# Fitting a nanobody to a RelE/ParE toxin

How can a nanobody's loops grip a surface that mixes oily side chains with charges of both signs? Hydrophobic groups favor burial, while polar groups need new partners to replace the water they lose. The target posing this problem is a type II toxin-antitoxin system RelE/ParE family toxin from Fangia hongkongensis, and the site is largely helical with an adjoining loop.

Target sequence: MIKTFKHKGLKQLWEHGVSRGVQQKHVEKLLSILTALDNISNEQEILTLFYRLRPHQLHGKRNSWALDVNGNWRLTFELIDGDVYIVDYRDYH

Starting nanobody: QVQLVESGGGLVQAGGSLRLACIASGRGVGSLNMAWFRQAPGKEREFVAAIISSDGSTYYGESVKGRFTISRDNAKNTVYLQMNRLKPEDTAVYFCAARVLYDSRITKPSDVHFWGQGTQVTVSS

Every structure and binding outcome here is computed, not measured. Each mutant is compared with the parent, the best design so far. Mutations always belong to the binder, and the residues they contact belong to the target. Numbering runs sequentially along each chain, without an antibody scheme. The starting nanobody has no reliable pose, so its residues have no known contacts.

## 1. Positions 28, 53 and 99

Imagine changing Gly28 to His in CDR1, Ser53 to Gly in CDR2 and Arg99 to Val in CDR3. How would affinity compare?

Predicted affinity is roughly unchanged, and the parent stays. The pose remains unresolved.

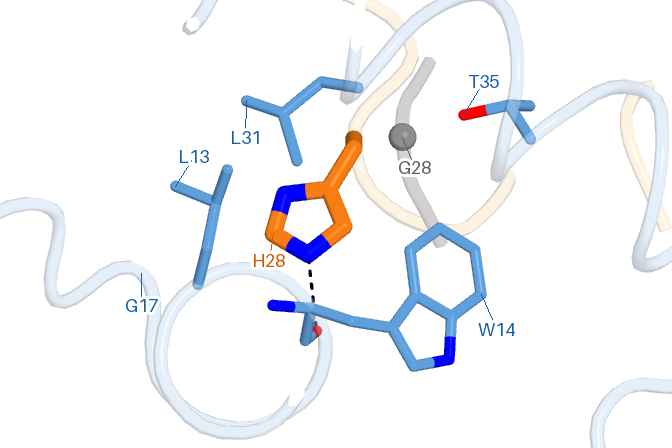
Gly28 to His near target Trp14, Leu31 and Thr35, with the old side chain gray, the new one orange and target residues blue. Dashes in these pictures mark polar contacts in a single prediction; the text goes by what most predictions agree on, which may be fewer bonds.

## 2. Positions 53, 54 and 104

True or false: Ser53 to Trp and Ser54 to Arg in CDR2, with Ser104 to Gly in CDR3, would outperform the parent?

False: a tie is predicted, and the parent stays. Trp53 lies against target Glu28, Arg54 forms a salt bridge with it, and Gly104 finds no lasting partner. Complementary charges need not bring a net gain.

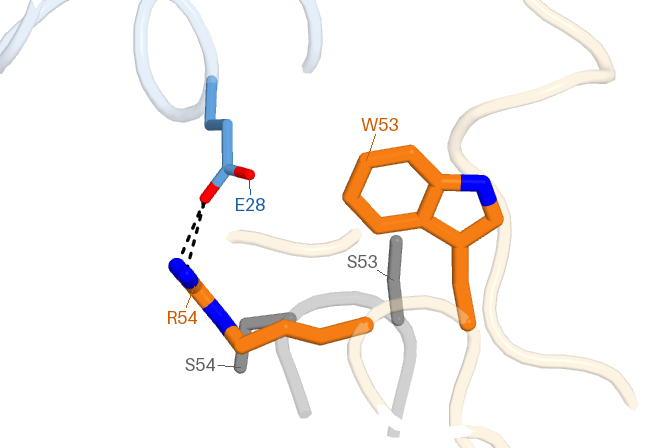
Ser53 to Trp and Ser54 to Arg beside target Glu28.

## 3. Position 113

Would His113 to Asn in CDR3 raise or lower binding?

Neither, by prediction, so it is not kept. Asn113 rests on target Leu49 without evident benefit.

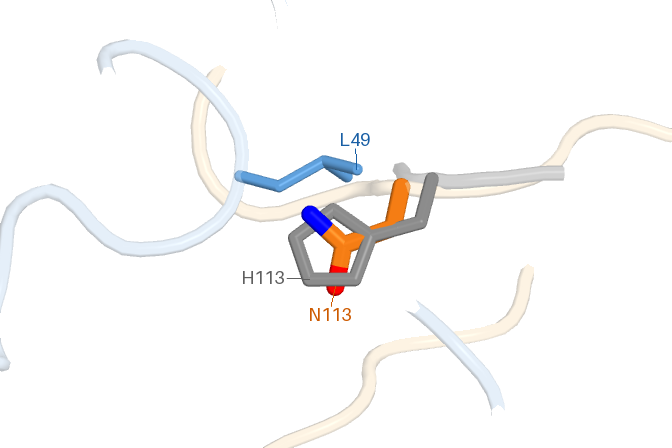
His113 to Asn beside target Leu49.

## 4. Positions 27, 54 and 99

Do Arg27 to Tyr in CDR1, Ser54 to Asn and Arg99 to Lys make a weaker or stronger partner?

Weaker, the prediction suggests, and they are dropped. Without a dependable pose, the cause is unclear.

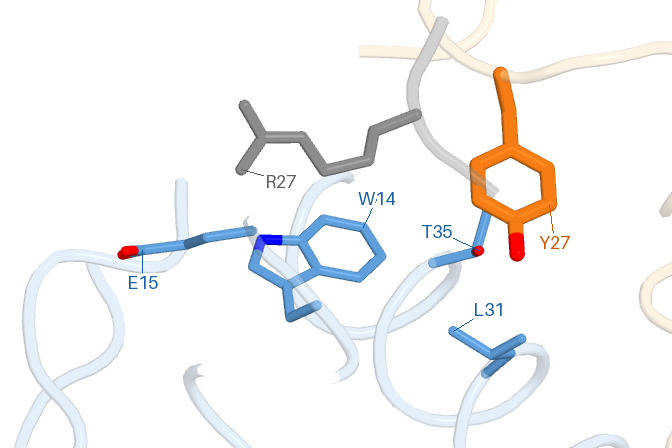
Arg27 to Tyr near target Trp14, Glu15, Leu31 and Thr35.

## 5. Positions 27, 113 and 114

What is expected of Arg27 to Trp, with His113 to Ile and Phe114 to Met in CDR3?

Predicted binding diminishes, so the parent stays. These hydrophobic replacements produce no settled pose to interpret.

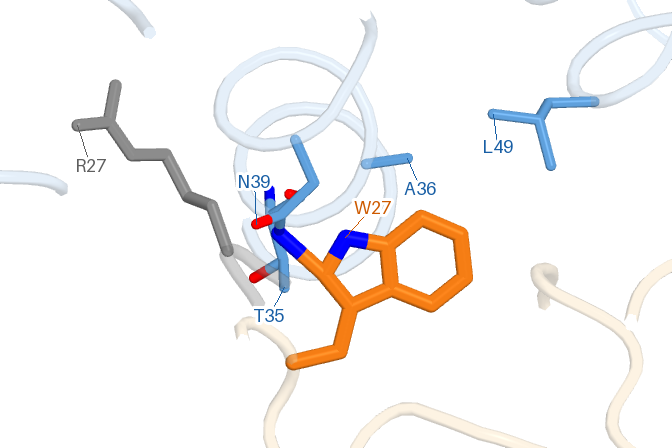
Arg27 to Trp, with target Thr35, Ala36, Asn39 and Leu49 drawn and the old binder overlaid on the new pose.

## 6. Position 32

Suppose the only change is Leu32 to Ile in CDR1. How would affinity compare?

Predicted affinity is lower, and leucine stays. Isoleucine branches closer to the backbone, which may disturb the loop, but no trustworthy pose confirms this.

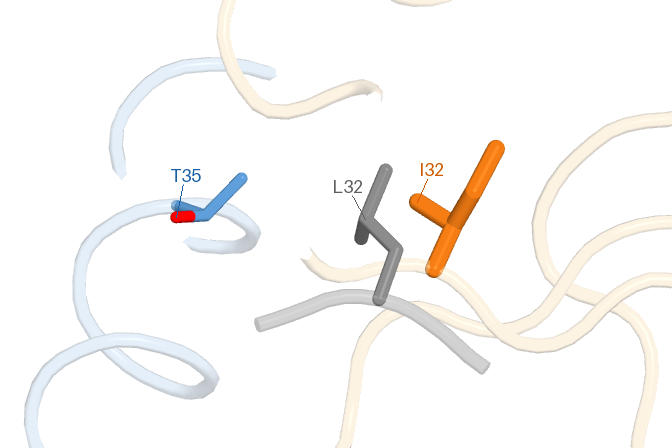
Leu32 to Ile near target Thr35.

## 7. Positions 27, 102 and 113

True or false: Arg27 to Phe, with Tyr102 to Asp and His113 to Met in CDR3, would beat the parent?

False: it is predicted to underperform and is discarded. Its placement is too uncertain to explain why.

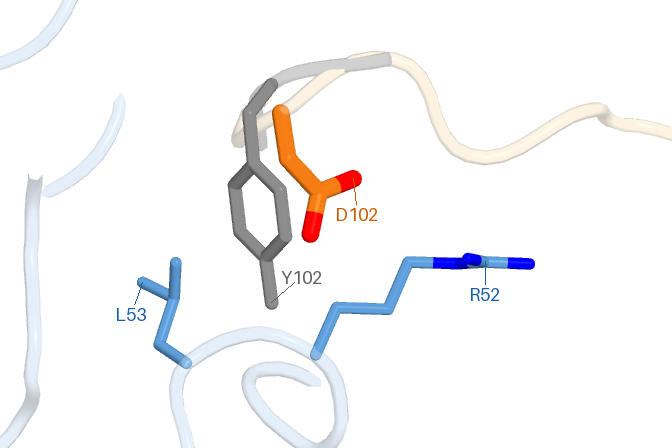
Tyr102 to Asp near target Arg52 and Leu53, with the old binder overlaid on the new pose.

## 8. Position 27

Would Arg27 to Gly alone raise or lower binding?

The prediction is lower binding, so arginine stays. The pose is still uncertain, but every mutant lacking Arg27 has fared worse, and this one isolates the position. The long, charged side chain probably contributes something useful.

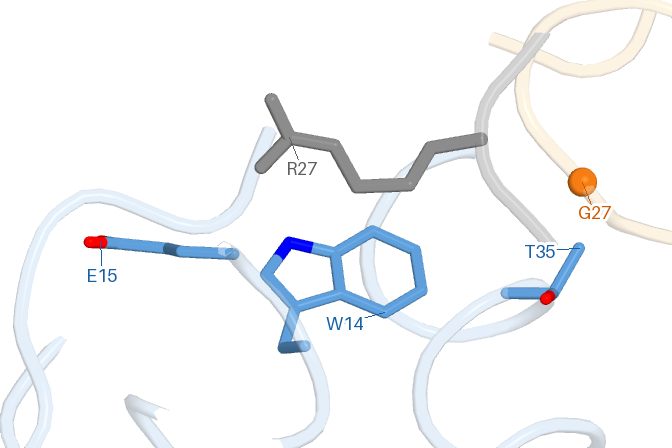
Arg27 to Gly near target Trp14, Glu15 and Thr35.

## 9. Positions 31, 99 and 102

Do Ser31 to Asn in CDR1, with Arg99 to Gly and Tyr102 to Leu in CDR3, make a weaker or stronger partner?

Stronger, by prediction, and this becomes the parent. Asn31 meets target Leu31, while Leu102 lies against Glu28 and Ser32. Gly99 has no steady contact, though it may give CDR3 room to bend. No single mutation can take the credit.

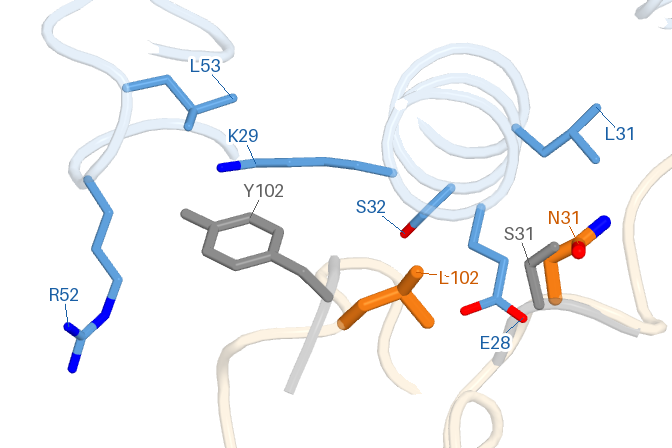
Tyr102 to Leu and Ser31 to Asn near target Glu28, Leu31, Ser32 and Arg52.

## 10. Positions 34, 100 and 113

What is expected of Met34 to Arg in CDR1, with Val100 to Leu and His113 to Asn in CDR3? Met34 has no steady contact, Val100 touches target Ala36 and hydrogen-bonds to Ser32 through its backbone, and His113 rests on Leu49.

Predicted binding improves greatly, and all three are carried forward. The pose shifts: Leu100 spans target Thr35, Ala36, Asn39 and Leu49, Leu101 gains Leu49 and Tyr51, and framework Val2 leaves Asn39. Arg34 and Asn113 have no stable partners. Leucine's longer reach may help, but it is not tested alone.

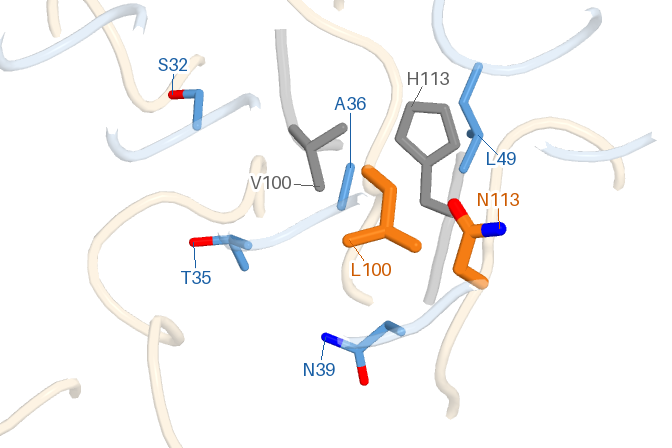
Val100 to Leu and His113 to Asn near target Thr35, Ala36, Asn39 and Leu49.

## 11. Position 101

In CDR3, Leu101 lies against target Leu49 and Tyr51. How would affinity compare after Leu101 to Ile?

Predicted affinity is far lower, and the parent stays. Ile101 keeps Tyr51 but loses Leu49. Branching beside the backbone may spoil the loop's fit despite similar hydrophobicity.

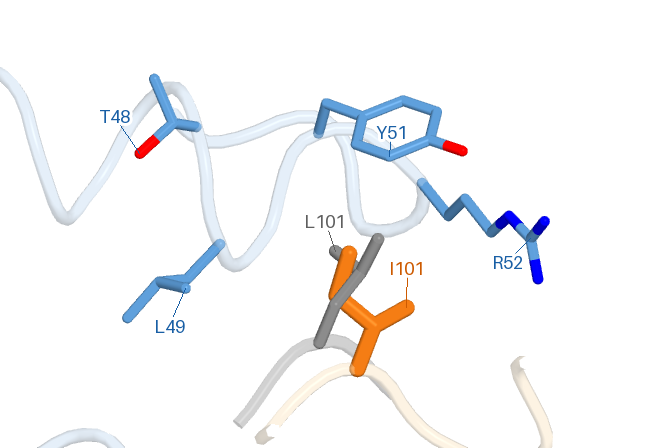
Leu101 to Ile near target Leu49 and Tyr51.

## 12. Positions 28, 102 and 114

True or false: Gly28 to Ser, Leu102 to Ala and Phe114 to Leu would outperform the parent? Gly28's backbone hydrogen-bonds to target Thr35, Leu102 touches Ser32 and Phe50, and Phe114 covers Asn39.

False: predicted binding is much worse, and the mutant is dropped. The pose becomes unreliable. Shrinking two packing side chains and restricting a flexible glycine could each contribute.

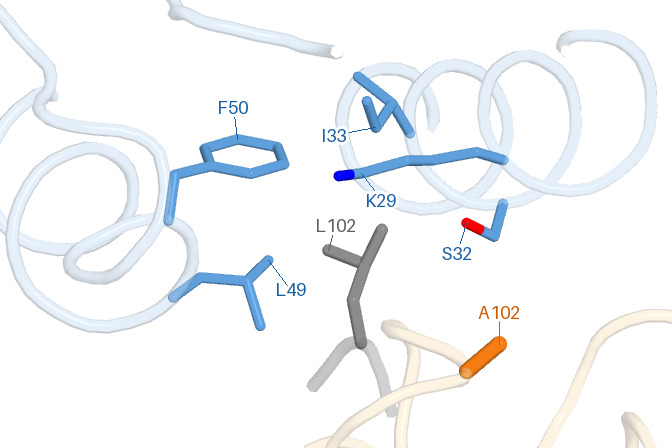
Leu102 to Ala near target Ser32, Ile33 and Phe50.

## 13. Position 101

Would Leu101 to Asn raise or lower binding, given the leucine's contacts with target Leu49 and Tyr51?

It is predicted to raise binding and becomes the parent. Asn101 makes a backbone hydrogen bond to target Ser32 as the pose shifts. Leu100 moves onto Ile33, Phe50 and Leu53, Leu102 meets Lys29, Arg52 and Leu53, and Val2 regains Asn39. Considered alongside isoleucine, this suggests that position 101 matters more for loop shape than for hydrophobicity.

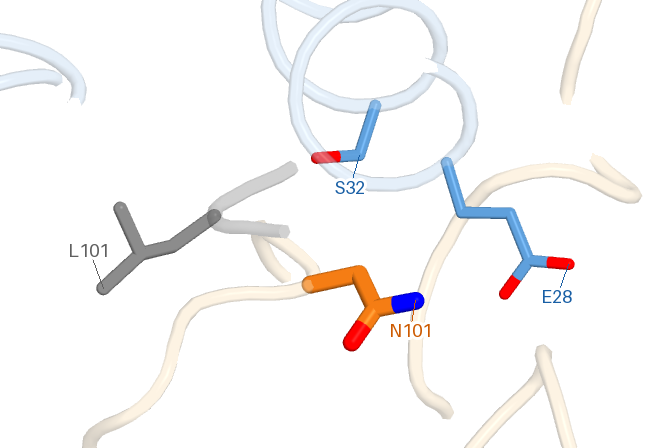
Leu101 to Asn near target Glu28 and Ser32, with the old binder overlaid on the new pose.

## 14. Positions 31, 100 and 111

Do Asn31 to Asp, Leu100 to Tyr and Asp111 to Tyr make a weaker or stronger partner? Asn31 touches target Leu31 and hydrogen-bonds to Thr35, Leu100 contacts Ile33, Phe50 and Leu53, and CDR3's Asp111 forms a salt bridge and backbone hydrogen bond with Arg52.

Far weaker, by prediction, so the parent stays. In a shifted pose, Asp31 keeps only Leu31, Tyr100 moves to Thr35, Ala36 and Leu49, and Tyr111 has no steady contact. Tyrosine may be too bulky for leucine's hydrophobic site, but the lost polar bonds could matter equally.

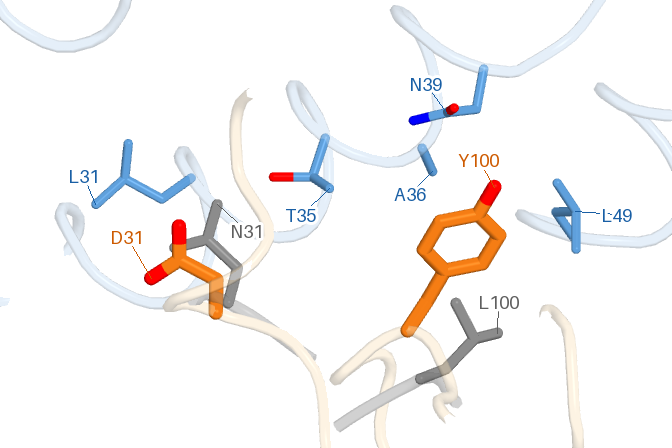
Leu100 to Tyr and Asn31 to Asp near target Leu31, Thr35, Ala36 and Leu49, with the old binder overlaid on the new pose.

## 15. Position 102

Leu102 sits against target Lys29, Arg52 and Leu53. What is expected of Leu102 to Phe?

Predicted binding falls sharply, and leucine stays. Phe102 touches Lys29 and Ser32 instead, and the hydrogen bonds from Asn31 to Thr35 and Asn101 to Ser32 disappear. The rigid ring probably fits poorly and unsettles other contacts.

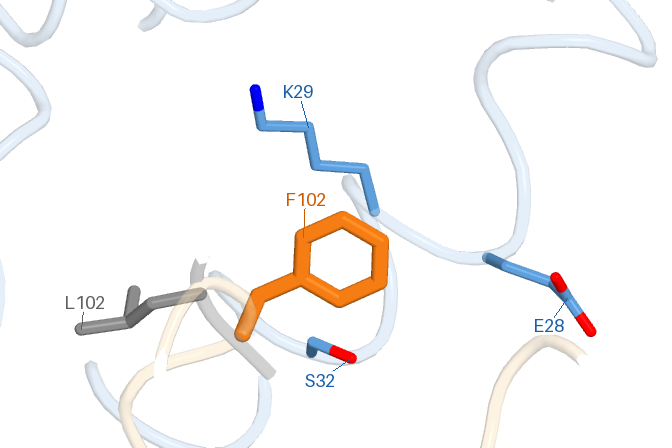
Leu102 to Phe near target Glu28, Lys29 and Ser32, with the old binder overlaid on the new pose.

## 16. Positions 31, 105 and 111

Imagine Asn31 to Phe, Arg105 to Asp and Asp111 to Arg. Asn31 contacts target Leu31 and Thr35, CDR3's Arg105 grazes Arg52, and Asp111 pairs with that same arginine. How would affinity compare?

Predicted affinity is far lower, and the parent stays. Phe31 keeps Leu31 but loses the Thr35 hydrogen bond, and Asp105 has no lasting contact. Arg111 touches Tyr51 while bringing positive charge near Arg52. Repulsion and lost bonds plausibly outweigh a new salt bridge from binder Asp103 to Arg52.

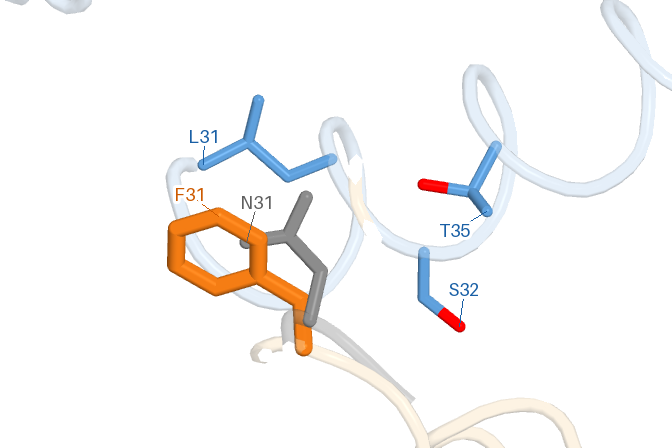
Asn31 to Phe near target Leu31, Ser32 and Thr35.

## Which design comes out best?

Mutant 13 does, combining the mutations from mutants 9, 10 and 13. It has a confidently modelled interface and far better predicted binding than the start.

Final nanobody: QVQLVESGGGLVQAGGSLRLACIASGRGVGNLNRAWFRQAPGKEREFVAAIISSDGSTYYGESVKGRFTISRDNAKNTVYLQMNRLKPEDTAVYFCAAGLNLDSRITKPSDVNFWGQGTQVTVSS

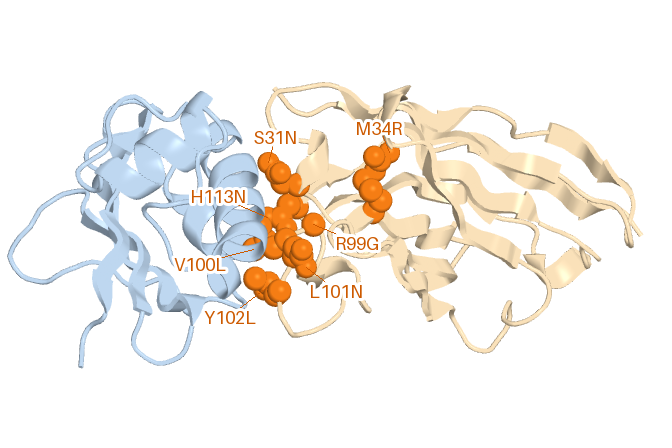
The final complex, with the target pale blue, the binder pale orange and side chains that differ from the start as orange spheres.

## What does this target want from a binder?

The predictions favor leucines at binder positions 100 and 102, the first against target Ile33, Phe50 and Leu53, the second against Lys29, Arg52 and Leu53. Between them, asparagine at 101 is preferred, with its backbone bonded to Ser32.

Polar partners surround this packing, though most are not tested singly. Asp111 and Ser104 engage target Arg52, Asn31 and Gly28 hydrogen-bond to Thr35, and Arg27 and Asn113 bond to the backbones of Trp14 and Leu49, respectively. Binder Leu32 covers Ser32 and Thr35, while Phe114 covers Ala36 and Asn39.

The predictions disfavor isoleucine at 32 or 101, phenylalanine at 102 and loss of Arg27. Less certainly, since these changes come in groups, they argue against tyrosine at 100, replacing Asn31, and placing positive charge at 111 beside the target's Arg52.